# Reworking a Nanobody Interface, Trial by Trial

The target is the putative angiotensin-converting enzyme 2 from Pentapetalae; the sequence shown may be one domain of it.

Target sequence: MGEPSSSSSSSSASYIHMVQHLIEKCLIFHMTKEECMEALSKHANIKPVITSTVWKELEKENKEFFEAYAKSKSKDERMSEEETNQMLQKIISDSSKGSTND

Starting nanobody, numbered sequentially along the chain: EVQLQASGGGLVQAGGSLRLSCAASRSDIIVISMGWYRQAPGKQRELVASISYGGTTNYPDSVKGRFAISRDNAENTVYLQMNSLKPEDTAVYYCNTKALFYGEFWGQGTQVTVSS

Predicted structure:
């Protein structure tokens, strides 16, 4: 929205933590990086460059997982785009409803 | 918070078999790796088997060929098939997970006792 102050790292860490959790849900739904970037941009108003940056850091720290994840891309069984979007919207709504950030 | 529930331990005769299972309380998280460790009285906890998300396994020589680890990624559950058990396998067996974002978690342990 406006420019939150860049005073402490706590608000930036909280935002990145939220993006990480949303990416995890995209992974559970077998989404590609590009699909995740589009979905978070469309439904959570997250700039694709932020999603891409966080995704790349996760790949760097978890190379074996992401290699295996990419190979499981026979995605004939993926959820429909609408099912995926509804699940993301529910997760975003539930997390804003007072789920505490630990 | 992720909780791990292990089961399947018990008393068995030497040469026998047991199958341990361990389920995470949540299936809506990504688990990078899962494993089993054991600790006998007076000894340090030691790795028994580990398995990555992609199915790569690792075993110490003391159990290789006798124990087999497997996992169910949809239910975040790990299994340990233990064959040709020896009295030296007697220990408390702990399951362990490493989650992508939530760090490492340990189960409460299940006793395995192998009588001669």
């Amino acid at each position: 929205m406006g420019e939150p102050s860049s005073s402490s790292s706590s608000s930036s860490a909280s935002y990145i933590h939220m993006v990480q959790h949303l990416i995890e849900k995209c992974l559970i739904f077998h989404m590609t990086k590009e699909e995740c970037m589009e979905a978070l941009s469309k439904h959570a108003n997250i700039k694709p460059v932020i999603t891409s940056t966080v995704w790349k850091e996760l790949e760097k720290e978890n190379k074996e997982f992401f290699e295996a994840y990419a190979k499981s891309k026979s995605k004939d069984e993926r959820m429909s785009e609408e099912e995926t979007n509804q699940m993301l919207q529910k997760i975003i709504s539930d997390s804003s409803k007072g789920s505490t950030n630990d | 918070e992720v909780q791990l529930q292990a089961s399947g331990g018990g008393l068995v005769q030497a040469g026998g078999s047991l199958r341990l299972s361990c389920a995470a309380s949540r299936s809506d998280i990504i688990v990078i790796s899962m494993g089993w460790y054991r600790q006998a009285p007076g000894k340090q906890r030691e790795l028994v088997a580990s398995i990555s998300y992609g199915g790569t396994t690792n075993y110490p020589d003391s159990v290789k060929g006798r124990f087999a680890i497997s996992r169910d990624n949809a239910e975040n559950t790990v299994y340990l098939q233990m064959n040709s058990l020896k009295p030296e396998d007697t220990a408390v067996y702990y399951c362990n997970t490493k989650a992508l974002f939530y760090g490492e978690f340990w189960g409460q342990g299940t006793q395995v006792t192998v009588s001669s």

Every structure and every outcome below is computed, not measured, so read each statement about binding as a prediction.

## 1. F101R

F101 sits in CDR3 of the binder, where its aromatic ring rests against the target's Q20, E24 and L58. The candidate has a single replacement, F101R, which trades that ring for a long, positively charged side chain.

Swapping in F101R is predicted to leave the nanobody about as good a binder of the target as before, so the working design stays as it was. In the model, R101 forms a salt bridge with the target's E24, hydrogen-bonds to the backbone of H17, and touches Q20 and H21. The new charge pairing probably makes up for the lost contact with L58.

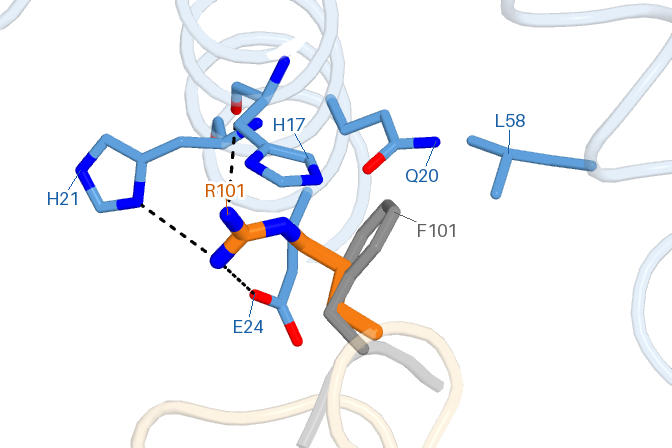
Close-up of F101R with the target's H17, Q20, H21, E24 and L58; the old side chain is gray, the new one orange and the target's residues blue. Dashes in these pictures mark polar contacts in a single prediction; the text follows the consensus of the predictions, so the two can differ.

## 2. I30Y, S52D

I30, in CDR1, is a busy residue: its backbone hydrogen-bonds to the target's E24, and its side chain lies against E24, L27, I28 and F65. S52, in CDR2, has no lasting contact with the target. The candidate carries I30Y and S52D.

It is the I30Y, S52D variant whose binding is assessed here, and that binding is predicted to be far weaker than that of the working design, which is kept. The model offers no dependable placement for either new residue. Tyrosine is bulkier than isoleucine and may not fit among the same neighbors, but the pair cannot be separated.

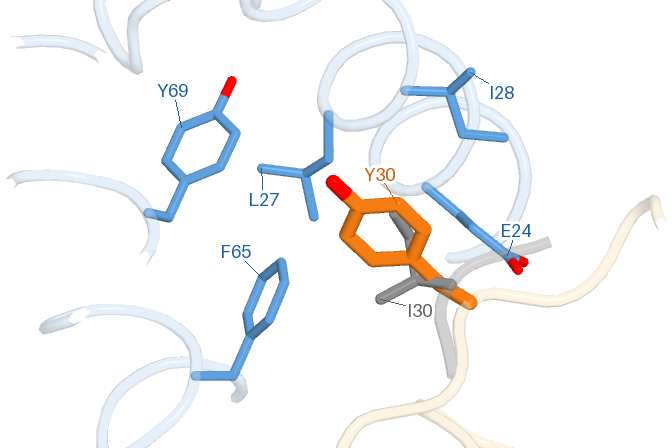
Close-up of I30Y with the target's E24, L27, I28, F65 and Y69.

## 3. D28Y, I32Y

Both positions are in CDR1. D28 holds the target's K25 twice, by a salt bridge and by a backbone hydrogen bond, while I32 leans on N62 and F65. Both become tyrosine.

The D28Y, I32Y variant is a drop: it is predicted to bind the target far worse, and the working design is unchanged. Neither tyrosine can be placed with confidence. Tyrosine has no negative charge to offer K25, which is a likely part of the cost, though the share of I32Y is unknown.

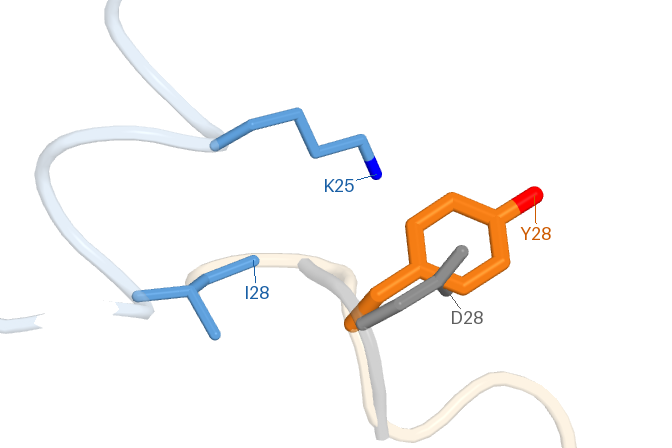
Close-up of D28Y, laid onto the earlier design's pose, with the target's K25 and I28.

## 4. I30R, I32H, S52K, Y53W

This candidate makes four replacements. I30 and I32 keep the contacts already described, S52 still touches nothing steadily, and Y53, in CDR2, rests on the target's F65.

Swapping in I30R, I32H, S52K and Y53W is predicted to leave the nanobody a far weaker binder of the target, so none is carried forward. No reliable pose emerges for the new side chains. I30R puts a charge where a greasy side chain met L27, I28 and F65, a plausible penalty, but four simultaneous edits hide each one's share.

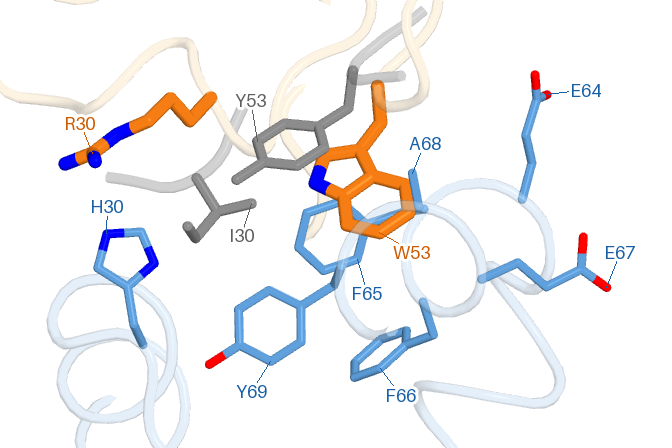
Close-up of I30R and Y53W, laid onto the earlier design's pose, with the target's H30, E64, F65, F66, E67, A68 and Y69.

## 5. D28L, S52D, Y53F, Y102R

D28 pairs with the target's K25, Y53 touches F65, and S52 is idle. Y102, in CDR3, hydrogen-bonds to H21 and E24 and also lies against H21. The candidate combines D28L, S52D, Y53F and Y102R.

It is this four-edit variant whose binding is assessed, and that binding is predicted to be far weaker than that of the working design, which stands. The new residues have no trustworthy positions in the model. D28L removes the charge facing K25, which probably hurts; the other three cannot be judged alone.

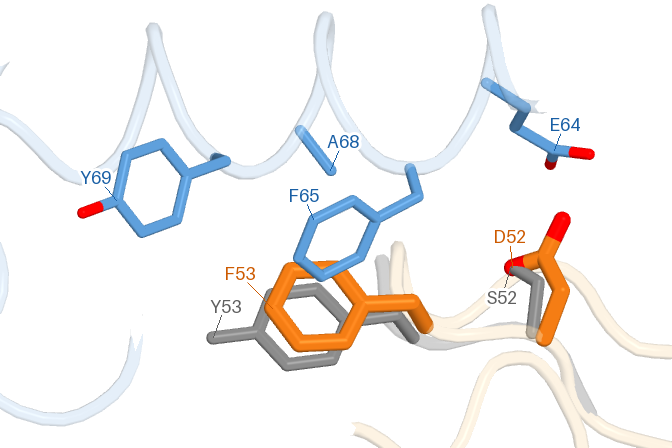
Close-up of Y53F and S52D, laid onto the earlier design's pose, with the target's E64, F65, A68 and Y69.

## 6. S52H, Y102H

Two histidines come in together: S52H at the CDR2 position without a steady contact, and Y102H at the CDR3 position that hydrogen-bonds to the target's H21 and E24.

The S52H, Y102H variant is a keeper: it is predicted to bind the target better, and it becomes the working design. H52 now reaches E64 and F65, while H102 keeps a hydrogen bond to E24 but gives up H21. I32 also loses its contact with N62. The new CDR2 contacts may be what helps, but the two histidines are not tested apart.

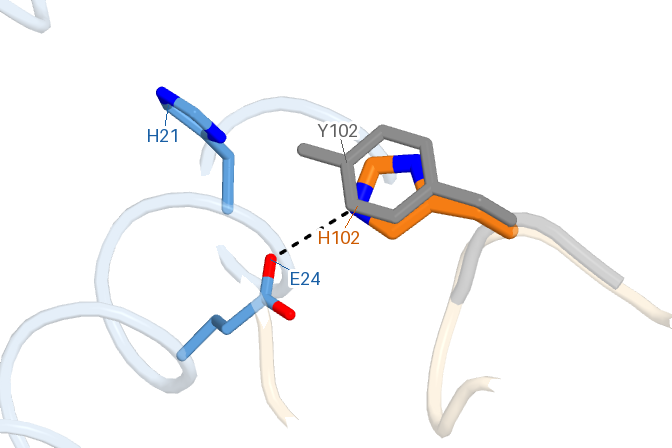
Close-up of Y102H with the target's H21 and E24.

## 7. D28N, I30V, Y53L, F101I

The working design now has H52 and H102. In this candidate, D28N changes the partner of the target's K25, I30V trims the side chain near E24, L27, I28 and F65, Y53L alters the contact with F65, and F101I replaces the ring near Q20, E24 and L58.

Swapping in these four replacements is predicted to leave the nanobody a far weaker binder of the target, and the working design is retained. The model does not settle on a position for any of them. Asparagine is close to aspartate in size but lacks its charge, so losing the salt bridge to K25 is one likely cause among several.

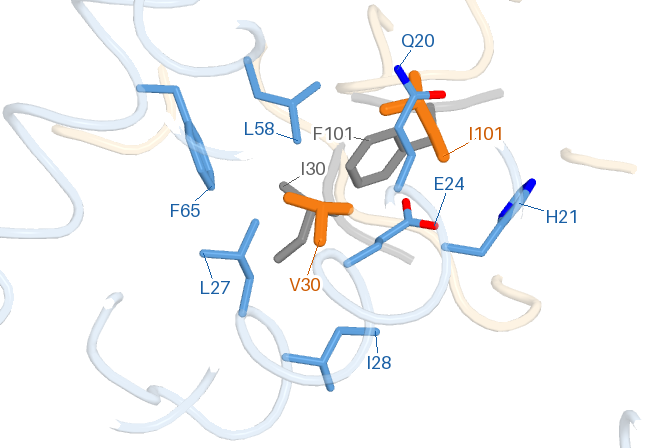
Close-up of I30V and F101I with the target's Q20, H21, E24, L27, I28, L58 and F65.

## 8. G54L, L100Y, F101Q, H102R

This candidate rebuilds much of CDR3. L100 rests on the target's N62, F101 on Q20, E24 and L58, and H102 hydrogen-bonds to E24. In CDR2, G54 only grazes A68. The replacements are G54L, L100Y, F101Q and H102R.

It is this variant whose binding is assessed, and that binding is predicted to be far weaker than that of the working design, which continues unchanged. None of the four new residues is placed convincingly, so there are no contacts from which to explain the result or apportion it.

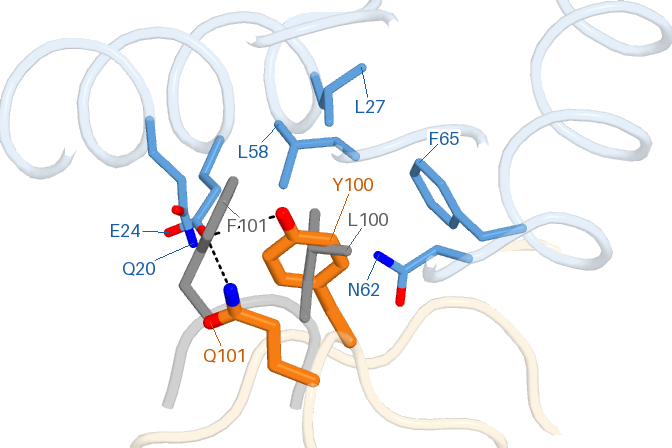
Close-up of L100Y and F101Q with the target's Q20, E24, L27, L58, N62 and F65.

## 9. I29R, H52Y

I29, in CDR1, lies against the target's E24, and H52 touches E64 and F65. The candidate carries I29R and H52Y.

The I29R, H52Y variant is a drop: it is predicted to bind the target far worse, and neither edit is kept. Yet R29 gains a salt bridge with E24, Y53 reaches A68, and T56 hydrogen-bonds to E64. On the other side, Y52 loses F65 and H102 loses its hydrogen bond to E24. Those losses may matter, but the contacts alone do not explain so large a fall.

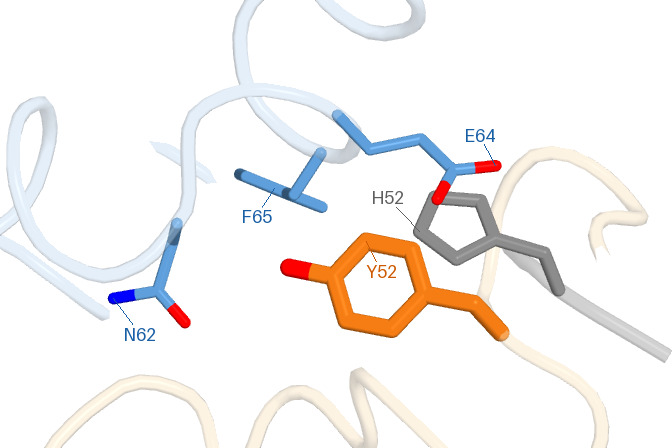
Close-up of H52Y with the target's N62, E64 and F65.

## 10. I29L, Y53P, F101R, H102D

Four contact residues change at once: I29, which meets the target's E24; Y53, on F65; F101, on Q20, E24 and L58; and H102, hydrogen-bonded to E24. They become I29L, Y53P, F101R and H102D.

Swapping them in is predicted to leave the nanobody a far weaker binder of the target, so the working design holds. The model cannot locate the new side chains with any certainty. H102D sets a negative charge near the negative E24, a likely source of repulsion, but its effect is not isolated.

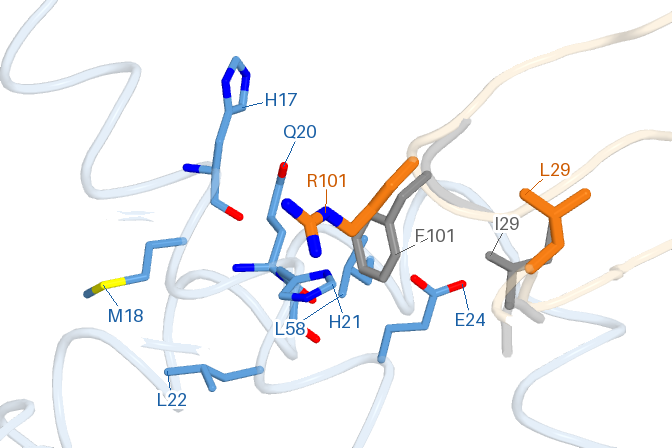
Close-up of F101R and I29L, laid onto the earlier design's pose, with the target's H17, M18, Q20, H21, L22, E24 and L58.

## 11. F101L

One replacement is made on its own. F101 rests against the target's Q20, E24 and L58, and F101L keeps the position greasy while giving up the aromatic ring.

It is the F101L variant whose binding is assessed here, and that binding is predicted to be stronger than that of the working design, so L101 is carried forward. L101 touches Q20, H21 and E24, gaining H21 and losing L58. Perhaps the smaller side chain suits this spot better, though the exchange of contacts does not prove it.

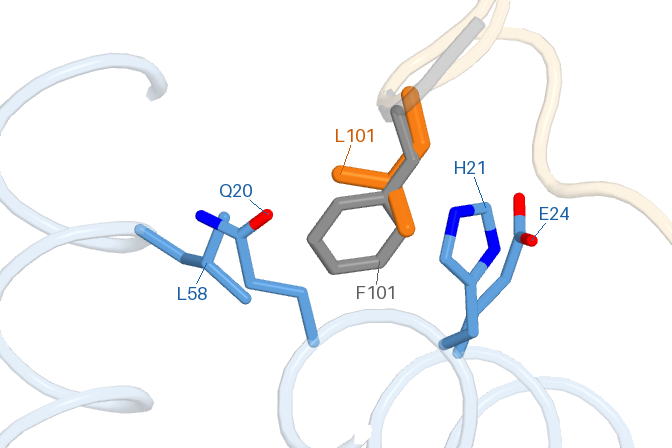
Close-up of F101L with the target's Q20, H21, E24 and L58.

## 12. R26M, D28H, I29P, L101I

Three CDR1 residues and one in CDR3 change. R26 sits near the target's K25, like charge beside like charge; D28 forms a salt bridge with K25; I29 meets E24; and L101 touches Q20, H21 and E24. The replacements are R26M, D28H, I29P and L101I.

The four-edit variant is a drop: it is predicted to bind the target far worse, and the working design remains. M26 has no steady contact, H28 and P29 make only faint ones, and I101 keeps all those of L101. H102 trades its hydrogen bond to E24 for contact with H21. The lost salt bridge to K25 is a likely contributor.

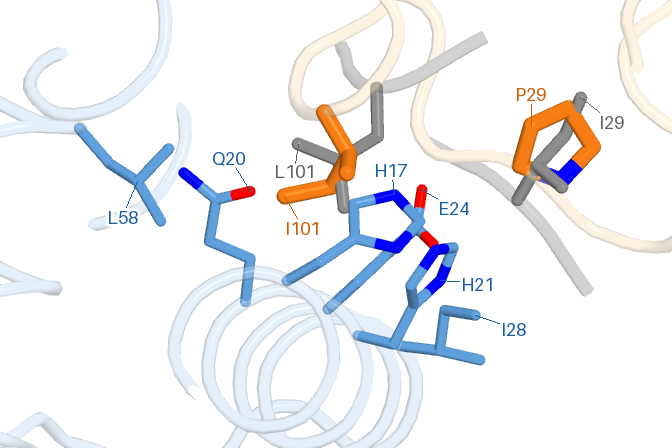
Close-up of L101I and I29P with the target's H17, Q20, H21, E24, I28 and L58.

## 13. S27N, D28G, I30L, H102F

S27, in CDR1, just brushes the target's I28. D28 pairs with K25, I30 covers E24, L27, I28 and F65, and H102 hydrogen-bonds to E24. The candidate has S27N, D28G, I30L and H102F.

Swapping in these four is predicted to leave the nanobody a weaker binder of the target, and the working design is not altered. L30 reproduces every contact of I30, and Y53 gains A68. But G28 keeps only a backbone hydrogen bond to K25, and F102 rests on H21 without bonding to E24. Losing these polar links probably costs more than the contact with A68 returns.

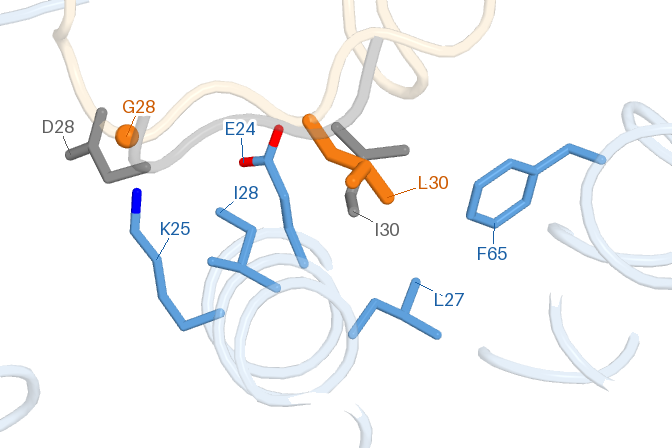
Close-up of I30L and D28G with the target's E24, K25, L27, I28 and F65.

## 14. I30V, V31I, S33E, A99S

Of these four positions, only I30 meets the target, through E24, L27, I28 and F65. V31 and S33 in CDR1 and A99 in CDR3 have no steady contact. The replacements are I30V, V31I, S33E and A99S.

It is this variant whose binding is assessed, and that binding is predicted to be stronger than that of the working design; all four edits are carried forward. V30 keeps the contacts of I30, the other three still touch nothing steadily, and Y53 now reaches A68. That gain is suggestive, but the contacts do not show which edit helps.

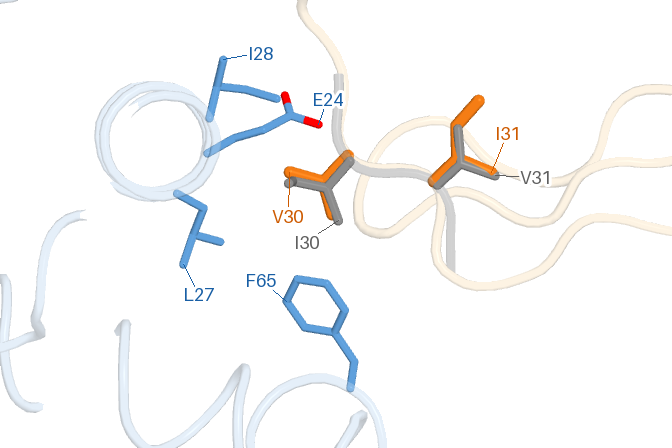
Close-up of I30V and V31I with the target's E24, L27, I28 and F65.

## 15. V30I

This candidate returns one position to its earlier residue. V30 hydrogen-bonds through its backbone to the target's E24 and lies against E24, L27, I28 and F65; V30I adds a little greasy bulk.

The V30I variant brings no gain and no loss: it is predicted to bind about as well, and the working design keeps V30. I30 makes the same contacts, although Y53 lets go of A68 and Y69. Valine and isoleucine are both greasy and similar in size, which probably explains the tie.

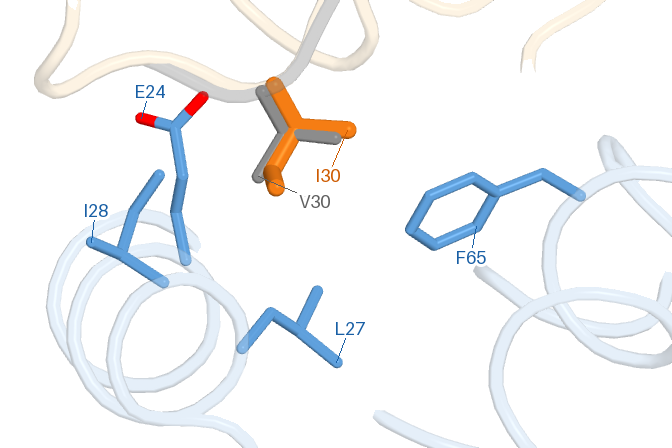
Close-up of V30I with the target's E24, L27, I28 and F65.

## 16. I29T, I32L, Y53H, L101I

I29 now makes only slight contact with the target's E24 and I28. I32 rests on F65, Y53 on F65, A68 and Y69, and L101 on Q20, H21 and E24. The candidate combines I29T, I32L, Y53H and L101I.

Swapping in these four is predicted to leave the nanobody a far weaker binder of the target, so the working design is kept. T29, L32 and I101 retain their predecessors' contacts, but H53 holds only F65, and V30 loses I28. New contacts appear too, including a T56 hydrogen bond to E64. The shrunken footprint at position 53 may contribute, yet it hardly accounts for the whole drop.

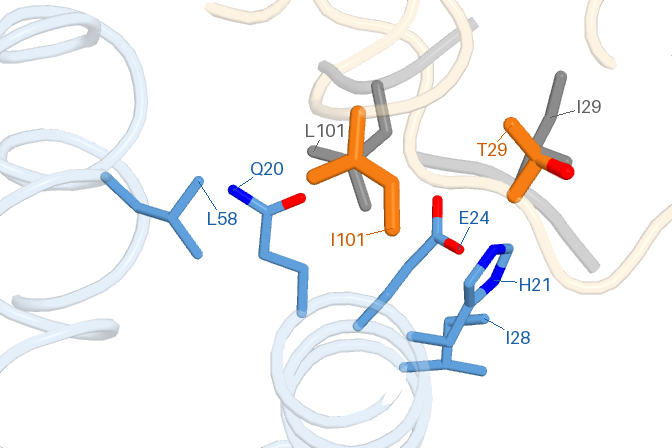
Close-up of L101I and I29T with the target's Q20, H21, E24, I28 and L58.

## 17. I29V, H52S, L101F, H102R

I29 has its slight contact with the target's E24 and I28, H52 touches E64 and F65, L101 meets Q20, H21 and E24, and H102 hydrogen-bonds to E24. The replacements are I29V, H52S, L101F and H102R.

It is this variant whose binding is assessed, and that binding is predicted to be far weaker than that of the working design, which is unchanged. R102 gains a salt bridge with E24 and S52 a hydrogen bond to E64, but S52 loses F65, F101 swaps H21 for L58, and Y53 loses Y69. Lost greasy contact around F65 may play a part; the combined result remains only partly explained.

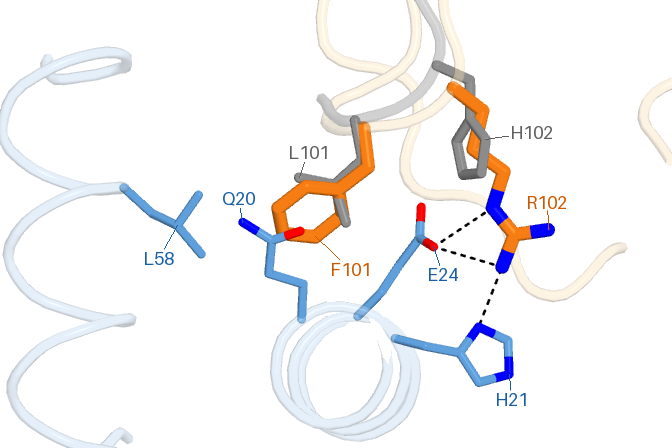
Close-up of L101F and H102R with the target's Q20, H21, E24 and L58.

## 18. L101D

The last candidate makes one replacement. L101 lies against the target's Q20, H21 and E24, and L101D puts a short, negatively charged side chain there.

The L101D variant is a drop: it is predicted to bind the target far worse, and the working design stays. The model gives D101 no dependable position. Aspartate loses the greasy surface of leucine and brings a negative charge toward E24, so repulsion is a likely reason.

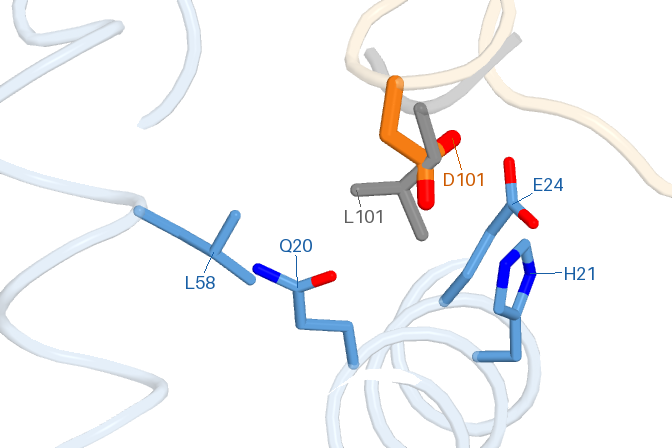
Close-up of L101D, laid onto the earlier design's pose, with the target's Q20, H21, E24 and L58.

## The final design

The best design is the one from trial 14. It differs from the start by I30V, V31I, S33E, S52H, A99S, F101L and Y102H, and is predicted to bind far better than the starting nanobody.

Final nanobody: EVQLQASGGGLVQAGGSLRLSCAASRSDIVIIEMGWYRQAPGKQRELVASIHYGGTTNYPDSVKGRFAISRDNAENTVYLQMNSLKPEDTAVYYCNTKSLLHGEFWGQGTQVTVSS

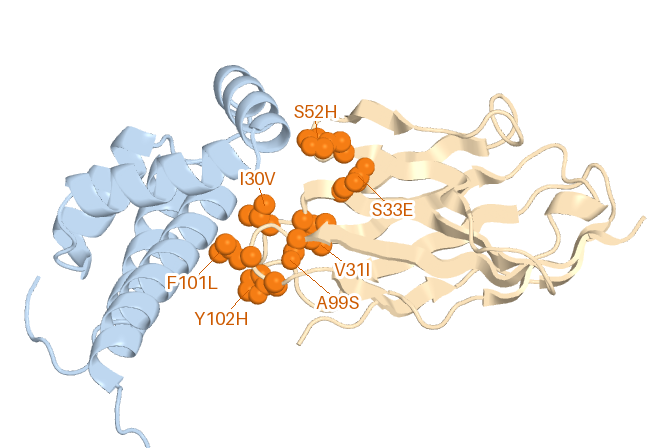
The whole final complex, with the target pale blue, the binder pale orange and the side chains that differ from the start as orange spheres.

## What this target wants from a binder

The modelled interface rests on all three CDRs, and the predictions favor the following choices.

In CDR1, keep a negative charge at position 28 to face the target's K25. Y, L, N, H and G there all came in weaker candidates, though always with other edits. At position 30, choose a medium-sized greasy side chain for L27, I28 and F65: V and I tie when compared directly, while Y and R appeared only in much weaker combinations. I32 is best left alone, since none of its replacements came in a successful candidate, but none was tested singly.

In CDR2, the predictions favor H52, which reaches E64 and F65, and Y53, which covers F65, A68 and Y69. H52 arrived alongside H102, so its own worth is unproven, and every replacement of Y53 was bundled with others.

In CDR3, position 101 gives the clearest lessons, because three replacements were tried alone. Leucine beats phenylalanine, arginine merely matches phenylalanine, and aspartate is far worse than leucine. Favor a greasy side chain there and avoid a negative charge near E24. At position 102, histidine's hydrogen bond to E24 looks useful; D, R and F came only in weaker groups.

Finally, contacts are an incomplete guide. V31I, S33E and A99S touch nothing steadily yet belong to an improved design, while I29R gained a salt bridge in a much weaker one. Testing those edits singly would show which of them matter.